User: A glutamate on an exposed strand marks this site on uL24, a large ribosomal subunit protein from Actinomycetota. The binder is an antibody Fv.

Target: MPGVDVKKDDTVQVMTGKSRGHQGRVVRVLPKDGRVLVEGGAMAKKHQRATGRRSTSGQQLQQGGIIDMELYVDISNVQIVCKSCGRPTRVGHEVGSDGTKVRICRKCEAEL

Starting design: VH: QVQLKQSDAELVKPGASVKISCKASGYNFADRNIHWVKQKPEQGLDWIGYIYPEDGETKYNEKFKDKVTLTADKSSSTASMHLNSLTSEDSAVYFCKRRHVFDSYWGQGTTLTVSS VL: DILMTQSHKFMSTSVGDRVSITCKASQDISNLVAWYQQKPGRSPKVLIYSASNRHTGVPDRFTGSGSGTDFTLTISNVQSEDLTDYFCQQLYSESETFGVGTKLELK

The predicted pose of the binder on its target:
Amino acid sequence: MPGVDVKKDDTVQVMTGKSRGHQGRVVRVLPKDGRVLVEGGAMAKKHQRATGRRSTSGQQLQQGGIIDMELYVDISNVQIVCKSCGRPTRVGHEVGSDGTKVRICRKCEAEL
Amino acid sequence: QVQLKQSDAELVKPGASVKISCKASGYNFADRNIHWVKQKPEQGLDWIGYIYPEDGETKYNEKFKDKVTLTADKSSSTASMHLNSLTSEDSAVYFCKRRHVFDSYWGQGTTLTVSS
Amino acid sequence: DILMTQSHKFMSTSVGDRVSITCKASQDISNLVAWYQQKPGRSPKVLIYSASNRHTGVPDRFTGSGSGTDFTLTISNVQSEDLTDYFCQQLYSESETFGVGTKLELK
Repeated sequence: MPGVDVKKDDTVQVMTGKSRGHQGRVVRVLPKDGRVLVEGGAMAKKHQRATGRRSTSGQQLQQGGIIDMELYVDISNVQIVCKSCGRPTRVGHEVGSDGTKVRICRKCEAEL
Repeated sequence: QVQLKQSDAELVKPGASVKISCKASGYNFADRNIHWVKQKPEQGLDWIGYIYPEDGETKYNEKFKDKVTLTADKSSSTASMHLNSLTSEDSAVYFCKRRHVFDSYWGQGTTLTVSS
Repeated sequence: DILMTQSHKFMSTSVGDRVSITCKASQDISNLVAWYQQKPGRSPKVLIYSASNRHTGVPDRFTGSGSGTDFTLTISNVQSEDLTDYFCQQLYSESETFGVGTKLELK
């Protein structure tokens, strides 16, 4: 399998299931499991109850009286949210002559 | 080898419209944006906008959105820029280009002269 | 939108000198800057990409440096063919913003 394109601290959108449309920061990438841990919020908390069997790791994170839940999601079910155009995007790549590789937004071609 | 070949220089009258074309080869035309840039003599480069040929989506610099319409024809691998209501301020060299992080591919430029 | 500022529209130099052309971005753009050379009647040519990497075939006398907001193109041992126009460009966003350019002239 090609290297994992999603990285810690990327903003991603969940593209499938009952958490579909949720955007959150990637807290951790689990390459061997093919999953990412996505930071939840008040919105994710509500949608998680509706989708309880998908993407939920069973861990509830308490933060100052607001209950956030971290969501384990298949990497194939998220897309990176491009900071330049704001859209969820599949990842493109460009490679320099020295072998340097960067991720680009396939929609607006800005670096991710 | 990526190449962008632009149409010939144009001499037009004020108030007319013009189409400048850019034919791409050496890559899958539908897969990458085509950007357009304006350069007046002794001035810098002004970004006009881009078109994504796969679905025709465009993004325009606000300064050009009422002047310029971008189109793309996948069957001929040709992007086109339409300029309307020409004035002397539109006299410039216009480039098409393909963006790349480690390189940049430019057409040869098309000189537009708007003269009474 | 991201503004790219080149502080000098013109710079005077002599063959053999060392000259530095600066470009400042209005926000942190990491190393996502390209430098272009443009000769009269020609399209721009990439000299430096990613702030500091020379494009294939560019002579060693061209070096790029900087990150964040402040970027520099340095030409050591200026040659007569180097007396032309230079632009920076940001590649951080989907728009393409260029500096106004710097014309390098014989003193």

How do they meet?

Reply: Every structure and binding outcome here is computed, not measured. Numbering is sequential along each chain; antibody residues carry HC (heavy chain) or LC (light chain), and unprefixed residues are the target's.

That glutamate, E94, forms a salt bridge with HC R32 and contacts HC H100, HC V101 and HC F102 in CDR-H3. HC N33 and HC R99 meet E109 in a nearby loop, while HC E57 pairs with R87.

User: What does the first step, HC V101I in CDR-H3 with LC S95T in CDR-L3, do?

Reply: The pair is predicted to bind better and becomes the working design. The longer isoleucine keeps valine's backbone hydrogen bond to E94, but rests against E111 instead of E94 and V102. LC 95 has no lasting target contact either way. Neither mutation can take the credit alone.

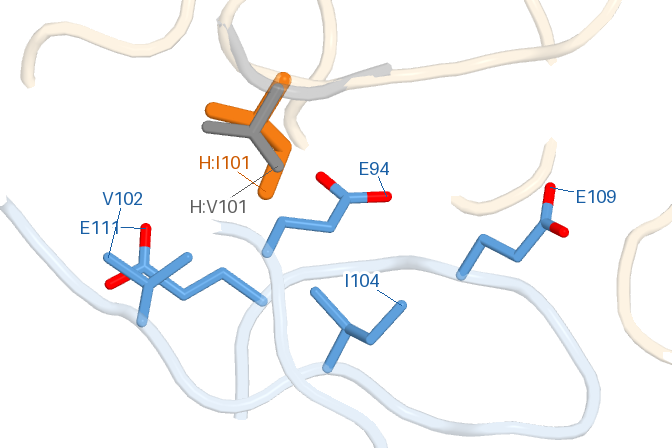
HC V101I near target E94, V102 and E111, with the old side chain gray, the new one orange and target residues blue. Throughout, dashed lines are the polar contacts of just the one model drawn; only those that persist from model to model count as bonds in the text.

User: What about HC I101V/D103N, both in CDR-H3?

Reply: Predicted binding is worse. The valine touches E94 but lacks the backbone hydrogen bond and the E111 contact, and HC F102 slips off E94. HC 103 makes no stable contact as either residue.

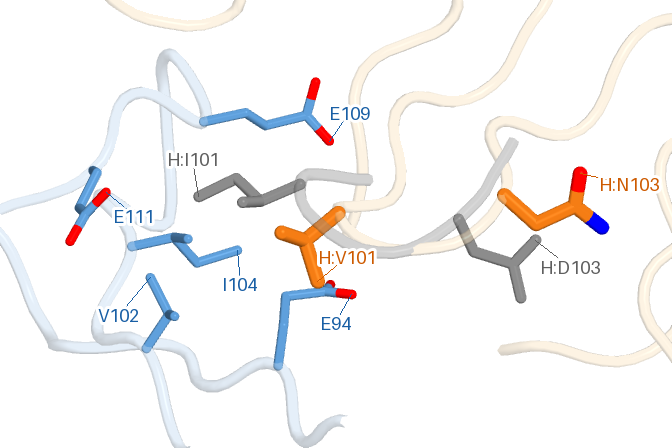
HC I101V/D103N with target E94, V102 and E111.

User: And HC D103N alone?

Reply: It is predicted to bind far worse, with no reliable pose. The aspartate has no consistent target contact, so contacts don't explain this. Its charge may help shape the loop, and asparagine seems less tolerable beside HC I101 than beside valine.

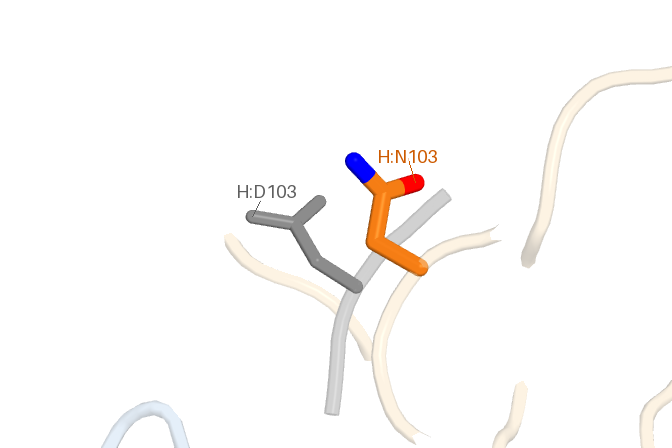
HC D103N, with no target residue near enough to draw.

User: How does HC N33Y/H100Y, in CDR-H1 and CDR-H3, fare?

Reply: This variant is expected to bind far worse, and its placement is uncertain. HC N33 normally hydrogen-bonds to the K107 backbone and, through its own backbone, to E109, while HC H100 leans on E94. Tyrosine may be too bulky at either position.

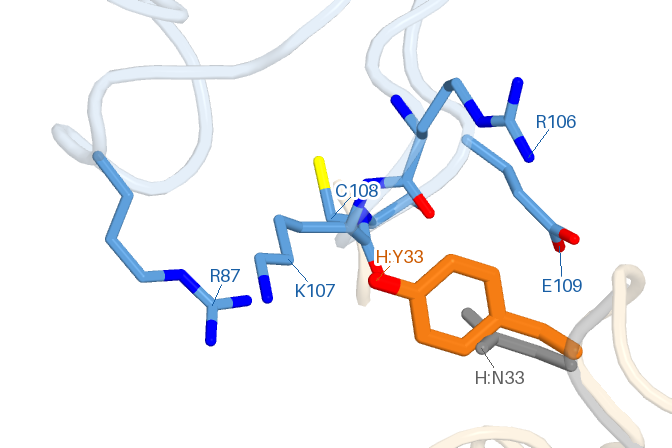
HC N33Y laid onto the working design's pose, near target K107, C108 and E109.

User: What happens with HC Y52W in CDR-H2?

Reply: Predicted binding is about the same, so the tyrosine stays. It only grazes R106, whereas tryptophan lies against K107. However, the salt bridge from HC D55 to K107 disappears, perhaps cancelling the benefit.

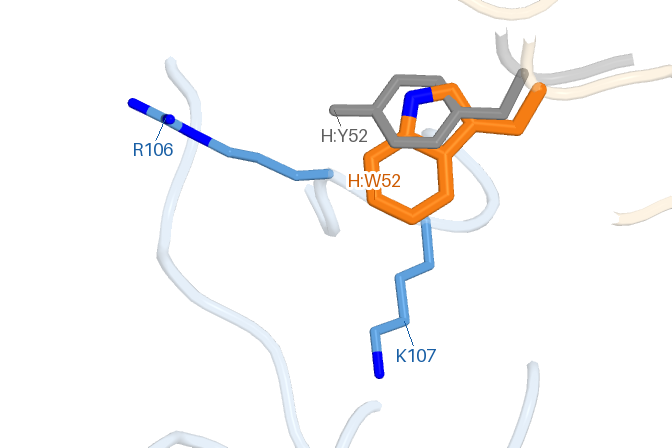
HC Y52W beside target R106 and K107.

User: And HC Y50L/Y52V in CDR-H2, together with HC H100R?

Reply: The trio is predicted to bind far worse and finds no dependable pose. HC Y50 had brushed R87, K107 and C108, HC Y52 had brushed R106, and HC H100 had touched E94. Shrinking both aromatics may remove support for the target loop, though the arginine could also be responsible.

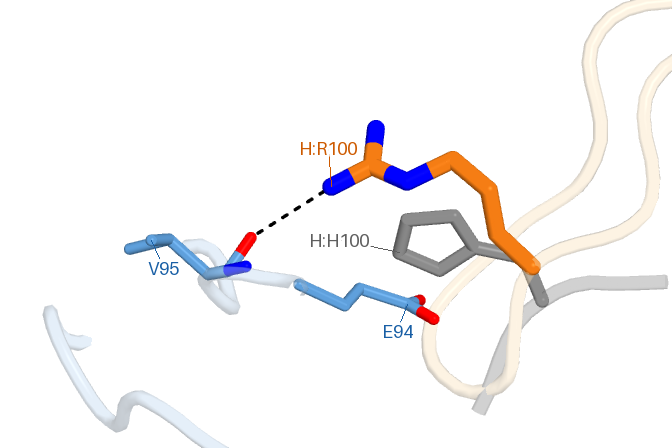
HC H100R beside target E94 and V95.

User: What does HC H100R do by itself?

Reply: It is predicted to bind worse. Arginine keeps histidine's contact with E94 and adds a salt bridge, and HC F102 gains a backbone hydrogen bond there. But HC N33 loses its bond to E109, and HC D55 its bridge to K107. Favoring the strand seems to cost grip on the loop.

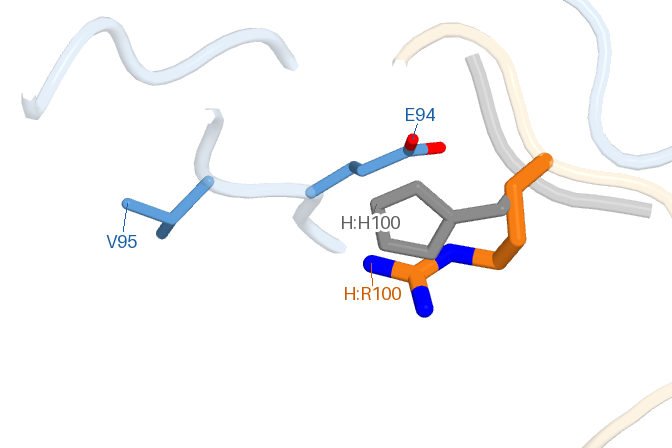
HC H100R with target E94 and V95.

User: Suppose HC Y52R is combined with HC I101V/D103N?

Reply: This combination is predicted to bind better and takes over as the working design. Where tyrosine skimmed R106, arginine hydrogen-bonds to its backbone and lies along K107. HC Y50 settles against C108, although the HC D55 bridge goes. HC V101 keeps the E94 backbone bond and trades E111 for packing on E94 and V102; HC N103 remains without steady contact.

Since HC I101V/D103N alone fares worse, HC Y52R makes the difference in this background. A long hydrogen-bond donor plausibly suits the loop's backbone carbonyls, even between basic residues.

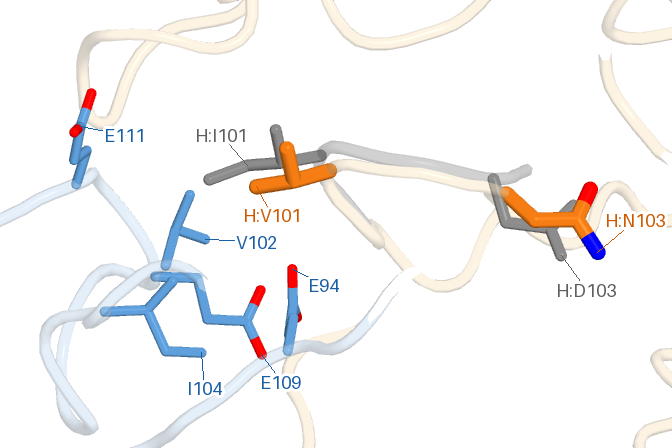
HC I101V/D103N near target E94, V102 and E111.

User: What about HC N33Y/F102Y with LC L32N in CDR-L1?

Reply: Binding is predicted to be far worse, with no trustworthy pose. The mutations alter the HC N33 link to K107 and E109, the LC L32 contact with E111, and the HC F102 ring, which covers E94, V95, G96, T100 and V102. HC N33Y again accompanies a large drop, but is not isolated.

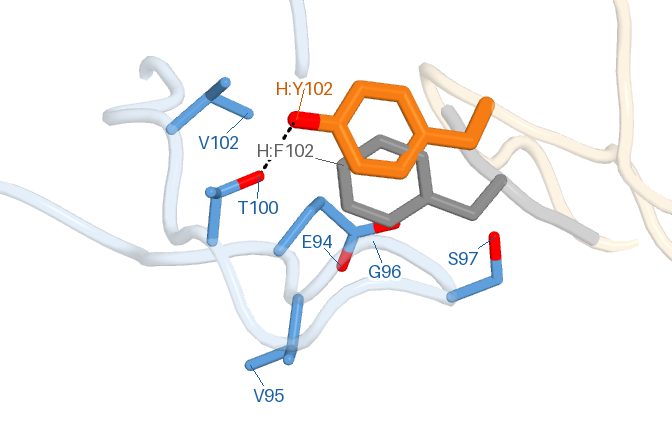
HC F102Y over target E94, V95, G96, T100 and V102.

User: And HC N33R/H100R/F102L?

Reply: These are also predicted to bind far worse, leaving the pose unresolved. Long cations replace the residues facing E109 and E94, and leucine replaces the ring on the strand. Attraction to the glutamates may not make up for a poorer fit.

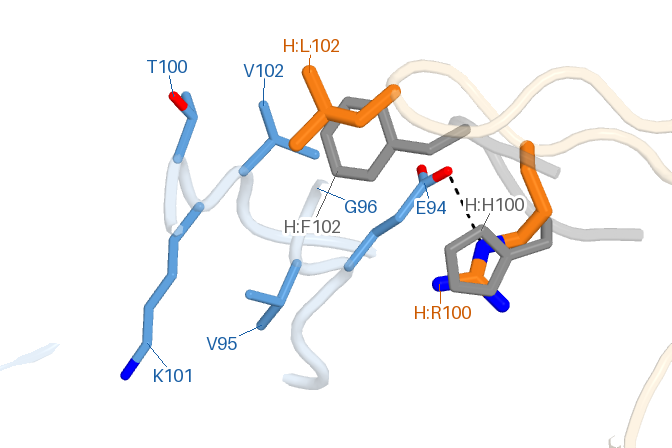
HC H100R/F102L near target E94, G96 and V102.

User: How about HC N33Q/F102Y?

Reply: The prediction is worse binding. Glutamine preserves asparagine's contacts with K107 and E109. Tyrosine still covers V95, G96 and V102, but leaves E94 and T100. HC R98 gains a bridge to E94, HC R52 a bond to the K107 backbone and HC R32 a contact with E109, while HC Y50, HC R99 and HC V101 lose packing. The added hydroxyl may displace the ring, though either mutation could be at fault.

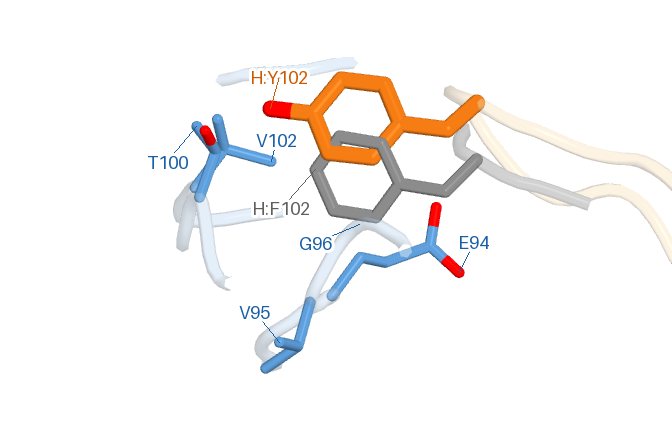
HC F102Y against target V95, G96 and V102.

User: What does LC E96L in CDR-L3 do?

Reply: It is predicted to bind better and joins the working design. Neither side chain holds a target contact, so the effect looks indirect. LC E94 gains a salt bridge to R87 and HC R99 reaches A110, while HC R32 gives up a bridge to E109. Removing a nearby negative charge may let LC E94 settle toward R87.

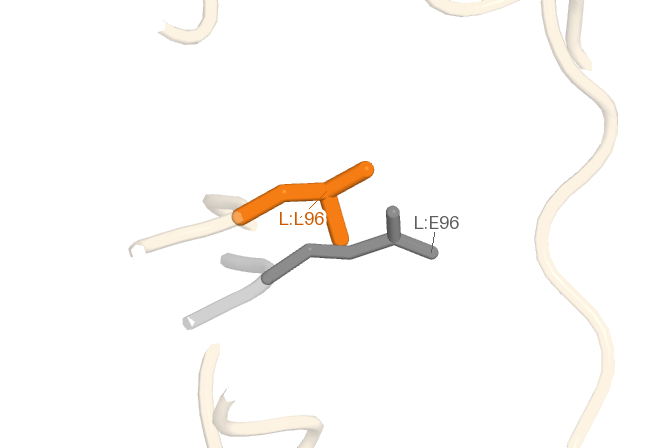
LC E96L, with no target residue close enough to show.

User: And HC F102E?

Reply: That mutation is expected to bind worse. Glutamate hydrogen-bonds to S97 and its backbone and still touches G96, but abandons E94, V95, T100 and V102. HC V101 also loses V102. Glycine has no side chain, so this strand probably offers a flat surface better covered by a ring than by a charge.

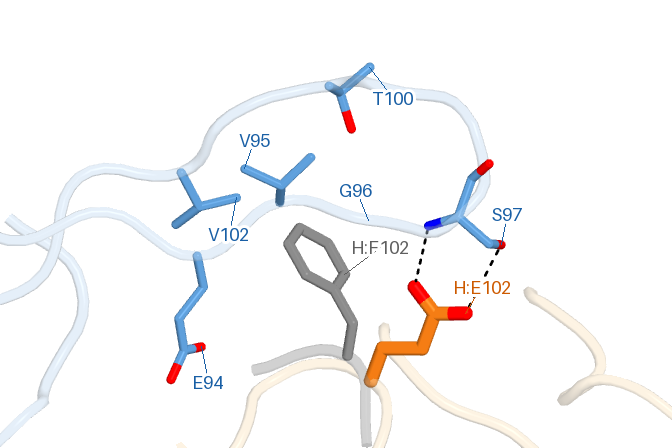
HC F102E near target G96, S97 and V102.

User: What comes of HC R32K in CDR-H1 with HC R99N/F102L in CDR-H3?

Reply: Far worse binding is predicted. Lysine keeps the E94 salt bridge but loses arginine's packing there and its bond to the H93 backbone. Asparagine only skims C108 and E109, where arginine lay across E109 and A110. Leucine misses V95 and T100. HC N103 gains bonds to E94 and V95, but HC Y50, HC R52 and HC V101 lose theirs to R87, R106 and E94. Together, the smaller side chains seem to underfill the interface.

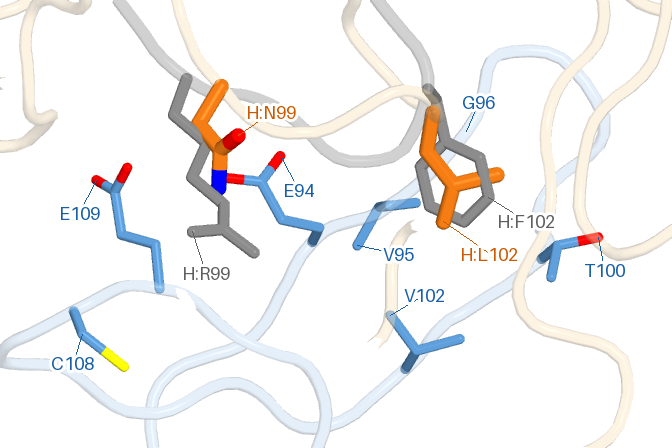
HC R99N/F102L with target E94, G96, V102 and E109.

User: And HC R32Q with LC E94Y in CDR-L3?

Reply: The pair is predicted to bind worse. Glutamine loses the H93 bond and E94 bridge, only grazing E94 and E109. Tyrosine keeps contact with C85 and C108 and gains a backbone bond to S84, but forfeits the R87 bridge. HC Y50 also releases R87, and HC R99 leaves A110. Either lost charge pair could explain the drop.

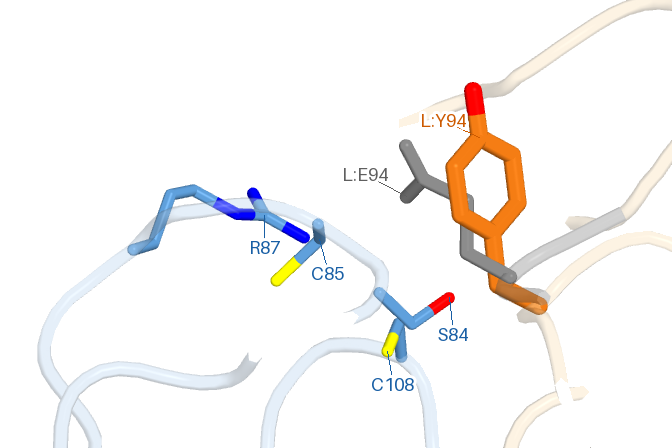
LC E94Y among target S84, C85, R87 and C108.

User: How does HC H100R fare in the current working design?

Reply: Once more it is predicted to bind worse. It again adds a bridge to E94, but HC R32 stops packing there, and both HC Y50 and LC E94 let go of R87. Another arginine at this glutamate may crowd HC R32 and shift the whole pose.

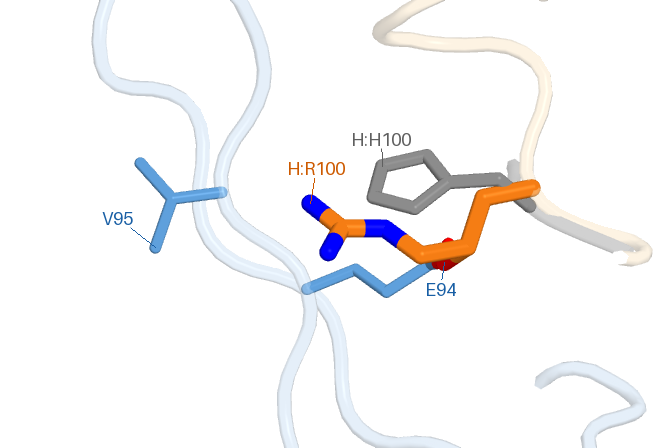
HC H100R next to target E94 and V95.

User: What about HC N28T in CDR-H1 with HC R99Y/H100N?

Reply: This set is predicted to bind far worse. HC 28 has no steady contact before or after. Tyrosine covers E109 and A110 as arginine did, and asparagine swaps histidine's packing on E94 for a hydrogen bond. Yet HC R32 shifts its packing from E94 to E109, and the HC R52 bond to R106 and HC V101 bond to E94 vanish. The CDR-H3 mutations may unsettle their neighbors, but their effects can't be separated.

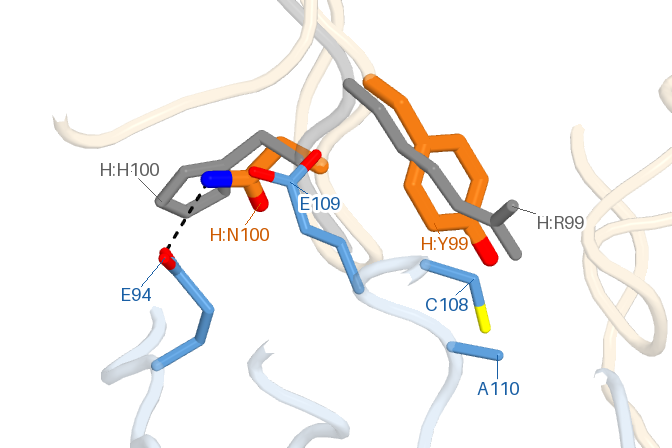
HC R99Y/H100N facing target E94, E109 and A110.

User: And LC E94R?

Reply: Reversing that charge is predicted to make binding worse. Arginine still touches C85 and C108 and gains a backbone bond to S84, but puts a positive charge beside R87 in place of a salt bridge. HC Y50 loses R87 and HC R99 loses A110. Repulsion is the likely cause.

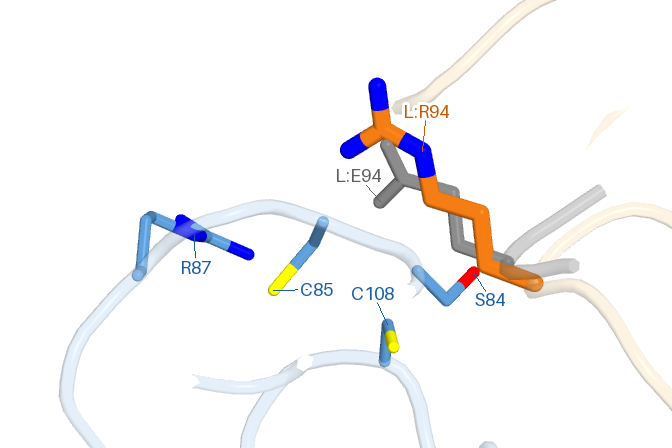
LC E94R beside target S84, C85, R87 and C108.

User: Which design comes out best overall?

Reply: The one carrying HC Y52R/D103N and LC S95T/E96L, with HC 101 back to valine. It is predicted to bind far better than the start, with moderate confidence in the modelled interface.

Final design: VH: QVQLKQSDAELVKPGASVKISCKASGYNFADRNIHWVKQKPEQGLDWIGYIRPEDGETKYNEKFKDKVTLTADKSSSTASMHLNSLTSEDSAVYFCKRRHVFNSYWGQGTTLTVSS VL: DILMTQSHKFMSTSVGDRVSITCKASQDISNLVAWYQQKPGRSPKVLIYSASNRHTGVPDRFTGSGSGTDFTLTISNVQSEDLTDYFCQQLYSETLTFGVGTKLELK

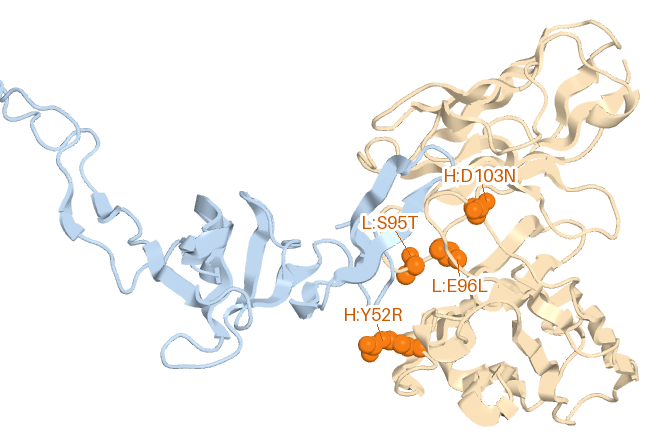
The whole final complex, with the target pale blue, the binder pale orange and side chains that differ from the start as orange spheres.

User: So what does this target want from a binder?

Reply: The predictions favor holding the strand and the neighboring loop together. On the strand, they favor arginine at HC 32 to pair with E94, histidine at HC 100, a branched hydrophobic residue at HC 101 with its backbone bonded to E94, and phenylalanine at HC 102 over G96 and V102.

Along R106 to A110, they favor arginine at HC 52 and compact asparagine at HC 33 for backbone hydrogen bonds, with HC R99 across E109 and A110. R87 suits acidic partners at HC 57 and LC 94, plus the HC Y50 hydroxyl, and nearby LC 96 does better as leucine than as glutamate.

They disfavor arginine at HC 100, glutamate at HC 102, a positive charge at LC 94, and HC N103 alongside HC I101 and HC Y52. Bulky residues at HC 33 look risky, though they appear only in combinations. A new salt bridge or hydrogen bond is not expected to help if it loosens the hold elsewhere.